# A minibinder on the chloroplast ATP synthase epsilon chain

The binder covers a face of the target made mostly of β-strands, with hydrophobic side chains and glycines bordered by loops and charged residues. The target is the chloroplastic ATP synthase epsilon chain from Mamiellales, and the binder is a helical protein of 67 residues.

Target sequence: MEVCIVKPDRIFFKEEADELLLPTNTGYIGILKDHAPLVTGLDNGVLGVRQGTTWRFLALLGGFGVIKEGRVNILCRDIQDASEINLEEAEQLAATAKESMTKSDSKKGYIENQLKFDRETARVAAAKMYKESAGGSPVFGN

Starting binder: MEEFEEVRREFNLDPEEEEILEIFEEAFEEIEEAMRRSGDKGKEFYEAAKEMLEEFFEEFEEFLRRQ

In silico complex, binder last:
Amino acid sequence: MEVCIVKPDRIFFKEEADELLLPTNTGYIGILKDHAPLVTGLDNGVLGVRQGTTWRFLALLGGFGVIKEGRVNILCRDIQDASEINLEEAEQLAATAKESMTKSDSKKGYIENQLKFDRETARVAAAKMYKESAGGSPVFGN
Amino acid sequence: MEEFEEVRREFNLDPEEEEILEIFEEAFEEIEEAMRRSGDKGKEFYEAAKEMLEEFFEEFEEFLRRQ
């Protein structure tokens, strides 16, 4: 199936894939080429892409998926390949953002730090999944 | 739909930008179709998805203006 992942300003990924794992609001779902048509919002989380026996994991920040007739279009606010994520750095940034939320003295400051926390949490999840796949199969809440 | 034609008229889109715009057009069409088929609770889901898509489209438009 053809998978196209776009950000508002560029096409991030446009390749054939055998399977996708999508972080929907009801949990992770698997997409194969014969999946029924679907339109869904995507949570911050891990996007998995399988090409043959190889899995790629992407940290997805705010997304929207359209599945139709062997094509999958994913629109997202931001996305990053998990192989490029420094896990320890992302864990530290998440912890710092969470601490800043508890110290926020304004609603705007609280929301800004919550968004940072959500971002870094997704990056942590993607980096962990990437490390685990190097030692075996992906582990999702199947 | 008229907003998409306005983008084409206002900006000289390169092939990649045109493809991105077409993906937006398809996404809006598919969500509108799903909303027509949905019941009460499905409608709330698709309204939220439509709002997210509108936000992404505004970011695309802003990107085009800053070039």

Every structure and binding effect here is a computed estimate, presumably a sensible one, and none has been measured.

The binder's second helix runs past the target's Ile11, Val6, Leu75 and Lys68, while its third passes Thr40, Phe64, Arg77 and Pro8. Each mutant carries one mutation and is compared with the template, the best design up to that point.

## The Thr40 and Phe64 patch, and outlying binder positions

Is A49L predicted to make a stronger binder, a weaker one, or no difference? A stronger one, and it becomes the template. In the third helix, Ala49 touches only the target's Phe64, whereas leucine also reaches Val39 and Thr40. The larger hydrophobic side chain probably covers this patch better, although the binder's Phe45 loses contact with Thr40 and its Leu53 with Phe64.

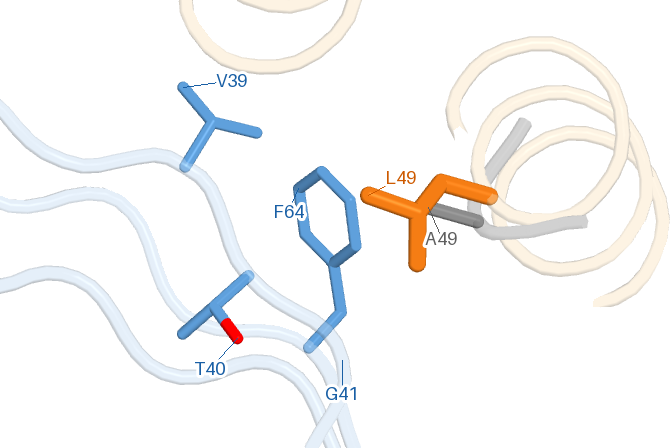
A49L beside the target's Val39, Thr40, Gly41 and Phe64, with the old side chain gray, the new one orange and target residues blue. Only one of the repeated predictions is pictured each time, with dashes for its possible hydrogen bonds; the text goes by what most predictions agree on, which may be fewer bonds.

Does D14S tighten or loosen the modelled complex? Neither, so the template keeps Asp14. This binder loop position makes no lasting contact with the target as aspartate or serine, which may be why its charge matters little.

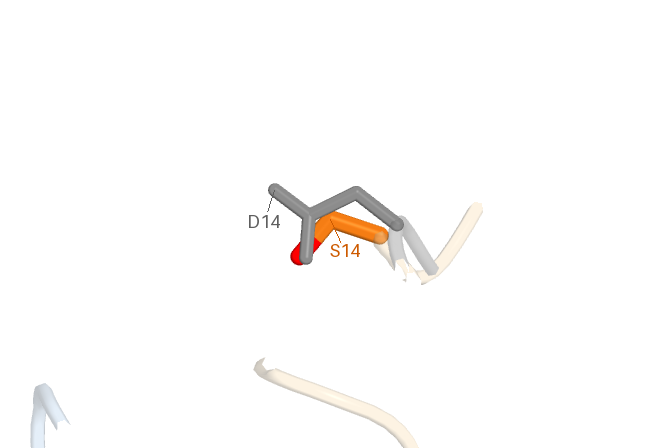
D14S, with no target residue near enough to draw.

If you order M52F, should you expect better or worse binding than the template's? About the same, so Met52 stays. In the third helix, methionine lies against the target's Gly63 and Phe64, and phenylalanine against Gly62 and Gly63. The ring seems to trade one contact for another.

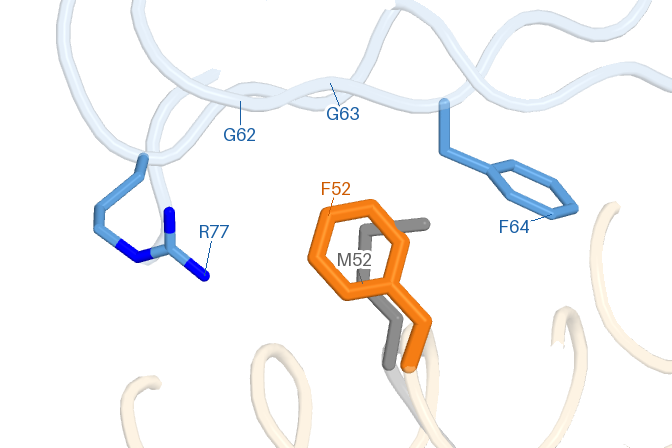
M52F near the target's Gly62, Gly63, Phe64 and Arg77.

Does F45Y improve predicted binding? Yes, and the mutation is carried forward. Phe45, in the third helix, only grazes the target's Asn25, Val39 and Gly41. Tyrosine hydrogen-bonds to Thr40 and the backbone of Gly41, so its hydroxyl plausibly anchors a loosely placed ring. Nearby, the binder's Leu49 shifts from Phe64 to Gly41, and Leu53 regains Phe64.

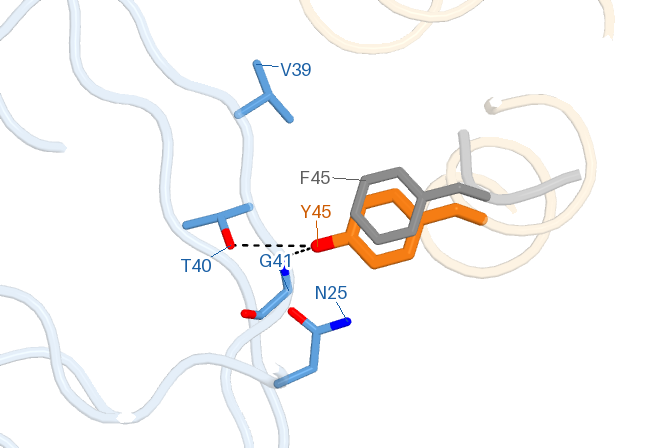
F45Y beside the target's Asn25, Val39, Thr40 and Gly41.

Where does the prediction place S38A: stronger, weaker or unchanged? Unchanged, and the template keeps serine. Neither side chain at this second-helix position has a stable contact with the target, so the hydroxyl has no evident role in binding.

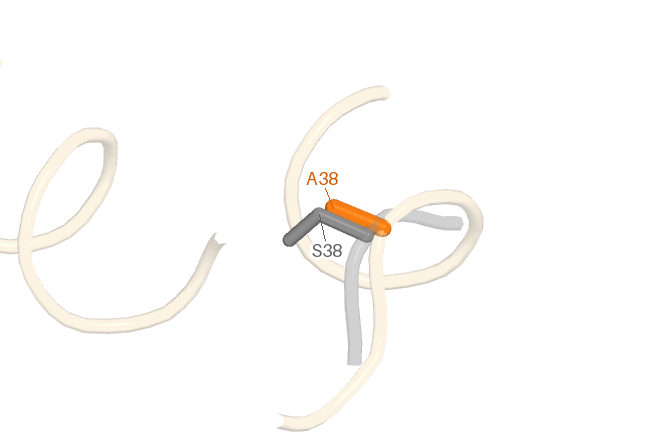
S38A, with no target residue within drawing range.

In the model, does L53A tighten or loosen the complex? It tightens it, and this mutant becomes the template. Both leucine and alanine at this third-helix position touch the target's Phe64. In the second helix, the binder's Glu16 gains contact with Arg10, Ile23 reaches Cys4, and Ala27 moves from Phe64 to Leu75, though Glu26 loses its hydrogen bond to Asn73. The smaller side chain may let the helices settle more comfortably on the sheet.

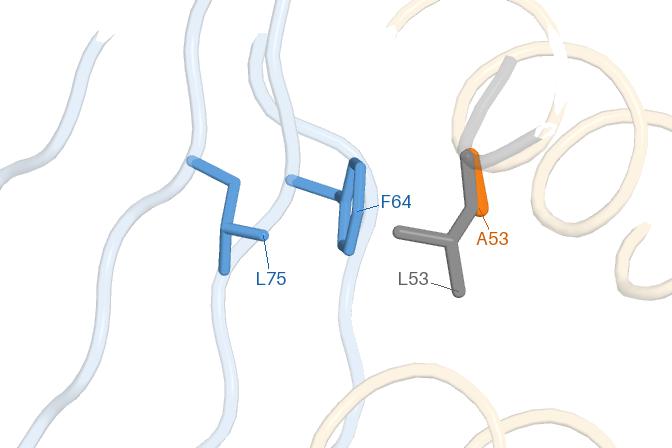
L53A near the target's Phe64 and Leu75.

## The Pro8 and Asp9 loop, Arg77 and the Val39 side

Would an order for F63H bring better or worse predicted binding? Much the same, so the binder keeps Phe63. Late in the third helix, either ring rests against the target's Asp9. Histidine could offer a hydrogen bond to that acid, but none appears.

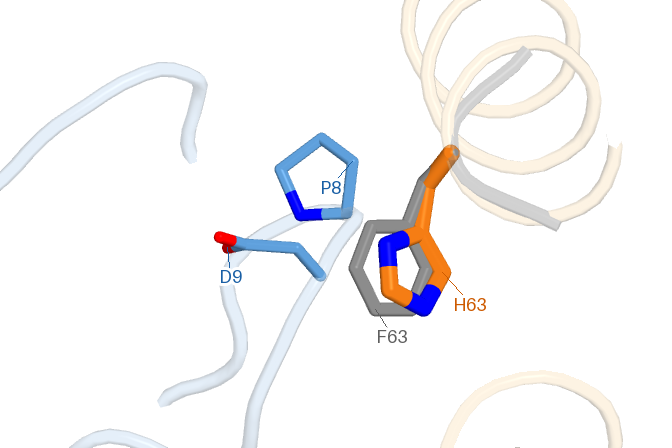
F63H beside the target's Pro8 and Asp9.

Is I31V expected to improve binding? No, it is roughly neutral, and Ile31 remains. In the second helix, isoleucine touches the target's Phe64, while valine touches both Phe64 and Val39. Elsewhere, the binder's Glu26 gains a salt bridge to Arg71 and its Ile23 loses Leu75. Either branched hydrophobic side chain appears adequate.

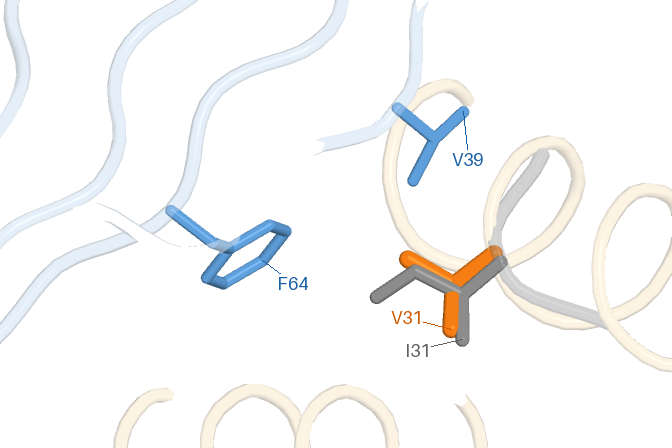
I31V next to the target's Val39 and Phe64.

Does E59D count as stronger, weaker or unchanged in predicted binding? Unchanged, so Glu59 stays. This third-helix glutamate lies against the target's Pro8 and forms a salt bridge with Arg77. The shorter aspartate keeps both interactions, suggesting some freedom in side-chain length.

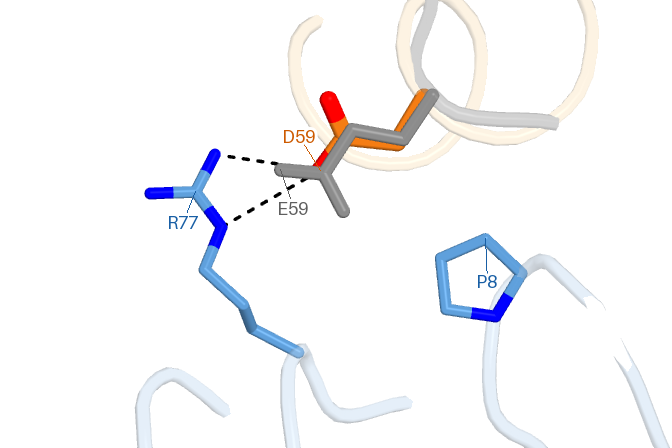
E59D with the target's Pro8 and Arg77.

Is the computed complex tighter or looser with Y46F? Neither, and the template retains tyrosine. With or without its hydroxyl, this third-helix ring merely brushes the target's Val39. Unlike its binder neighbour Tyr45, Tyr46 has no hydrogen bond to the target to lose.

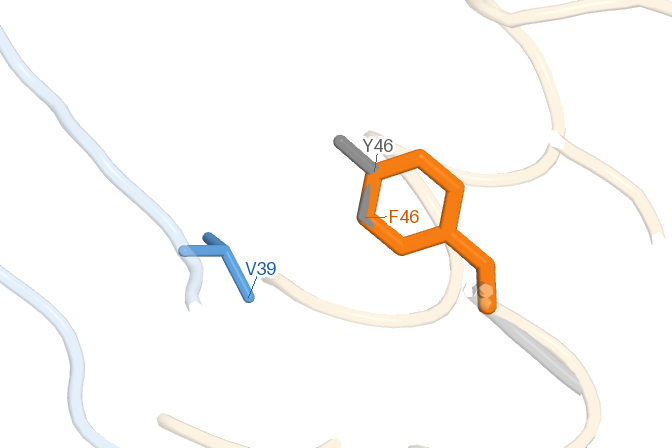
Y46F near the target's Val39.

Suppose you are considering ordering M52L: is it predicted to bind better or worse? About equally, so methionine stays. Met52 rests on the target's Gly63, while leucine only skims Gly63 and Phe64. Three different hydrophobic side chains fare alike here, which suggests that their exact fit matters little.

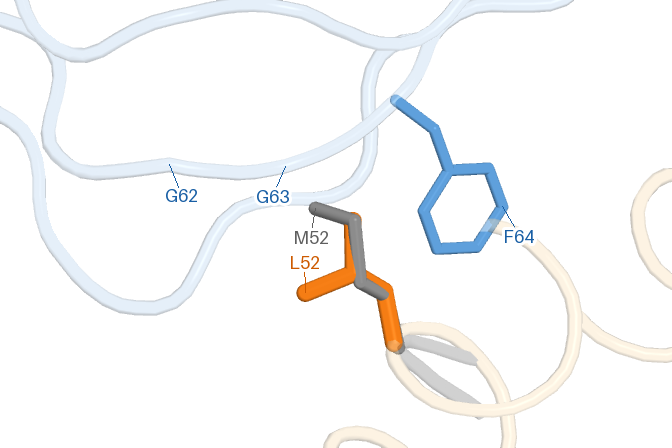
M52L near the target's Gly62, Gly63 and Phe64.

Does E59R improve modelled binding? No, it makes it far worse, and the template keeps glutamate. Arginine still touches the target's Pro8, but the salt bridge with Arg77 gives way to a hydrogen bond to that residue's backbone. Across the interface, the binder's Glu16 loses its contacts with Arg10 and Ile11, including a backbone hydrogen bond. Since both acids fare alike here, the likely cause is a positive charge placed beside Arg77, disturbing how the binder sits.

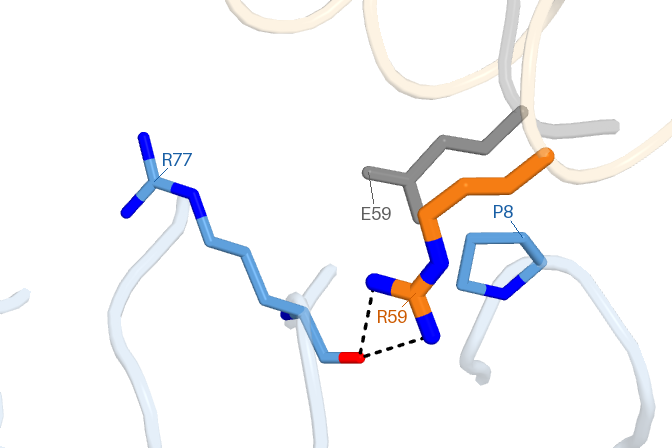
E59R with the target's Pro8 and Arg77.

Should F63Y be classed as a stronger, weaker or unchanged binder in the model? Unchanged, and phenylalanine is retained. Tyrosine leans on the target's Asp9 just as phenylalanine and histidine do. This position seems indifferent to which of these rings it carries.

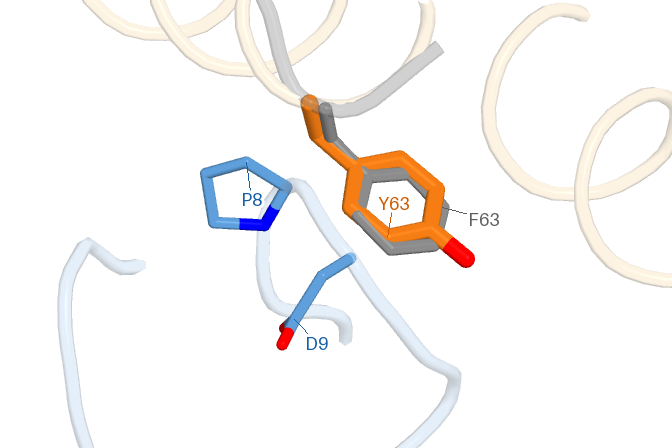
F63Y beside the target's Pro8 and Asp9.

Does E55G tighten or loosen the predicted complex? Neither, so Glu55 remains. This third-helix glutamate forms a salt bridge with the target's Arg77, while glycine makes no lasting contact. The bridge appears dispensable, perhaps because the binder's Glu59 still pairs with the same arginine.

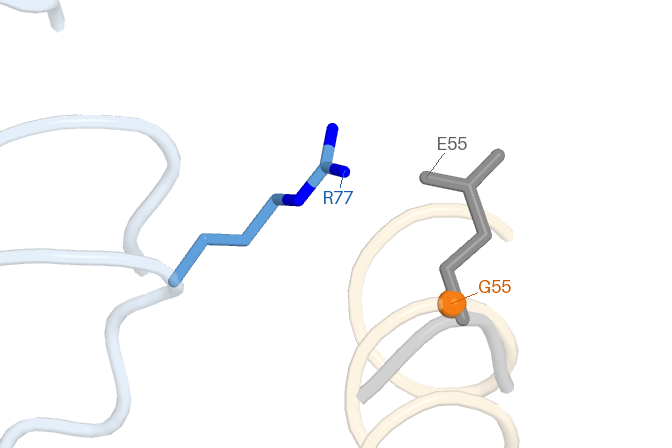
E55G near the target's Arg77.

## The strands around Leu75 and Asn73

Before ordering F56N, should you expect better or worse binding? Worse; predicted binding drops, and Phe56 stays. From the third helix, its ring nestles against the target's Val6, Lys7, Pro8, Leu75 and Cys76. Asparagine gives up these contacts for a hydrogen bond to the backbone of Gly62. That bond probably cannot repay the loss of so much nonpolar packing.

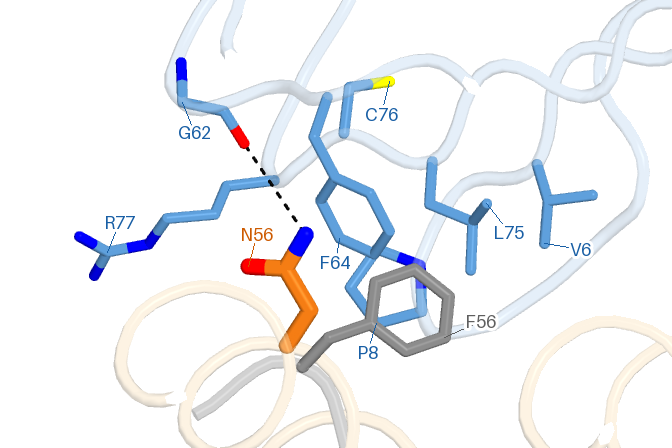
F56N among the target's Val6, Pro8, Gly62, Phe64, Leu75, Cys76 and Arg77.

Is binding predicted to improve with E26L? No, it is roughly neutral, and the template keeps glutamate. Glu26, in the second helix, is only just within reach of the target's Asn73, and leucine finds no stable contact. Added hydrophobicity seems to have nothing to bury itself against here.

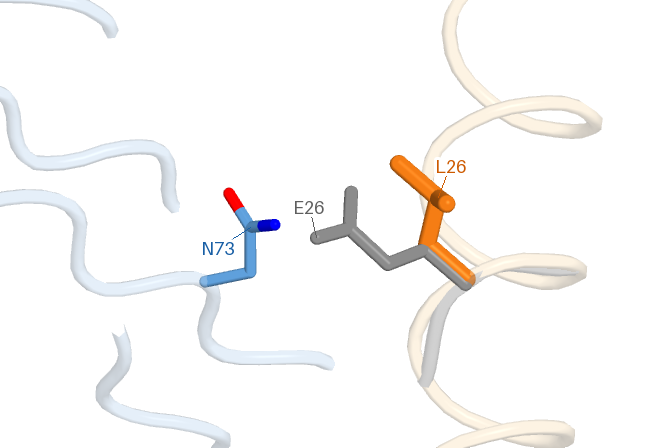
E26L near the target's Asn73.

## What this target wants from a binder

The best design carries A49L, F45Y and L53A. It is predicted to bind far better than the starting binder, and its interface is modelled with confidence.

Final binder: MEEFEEVRREFNLDPEEEEILEIFEEAFEEIEEAMRRSGDKGKEYYEALKEMAEEFFEEFEEFLRRQ

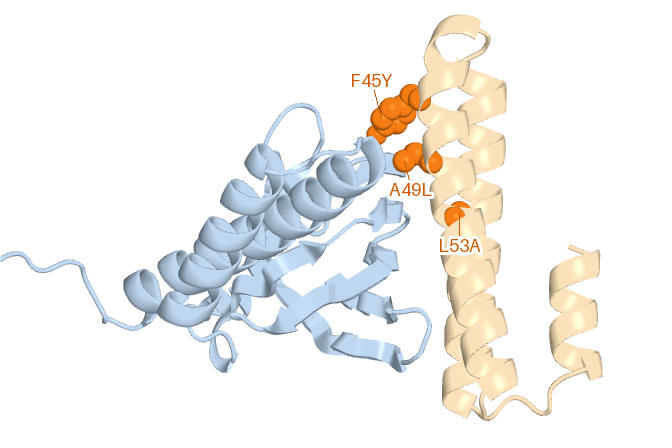
The whole final complex, with the target pale blue, the binder pale orange and the side chains that differ from the start as orange spheres.

The predictions favor a third helix with side chains matched to each patch. Binder position 45 does best with tyrosine, which hydrogen-bonds to the target's Thr40 and Gly41. Position 49 prefers leucine to alanine beside Thr40, while position 53 prefers alanine to leucine against Phe64. Position 56 favors a large hydrophobic ring among Val6, Pro8 and Leu75, and position 59 an acid of either length facing Arg77.

The second helix supplies the other half of the modelled interface. Its Ile20, Ile23, Phe24 and Ala27 cover the target's Ile11, Val6 and Leu75, its Glu16 hydrogen-bonds to the Ile11 backbone, and its Glu19 and Glu30 pair with Lys14 and Lys68. These positions are untested, so their preferences remain open.

Binder positions 14, 26, 31, 38, 46, 52, 55 and 63 tolerate the substitutions tried, with no predicted gain. The predictions argue against a small polar residue at position 56 and, most strongly, against a positive charge at position 59 beside the target's Arg77.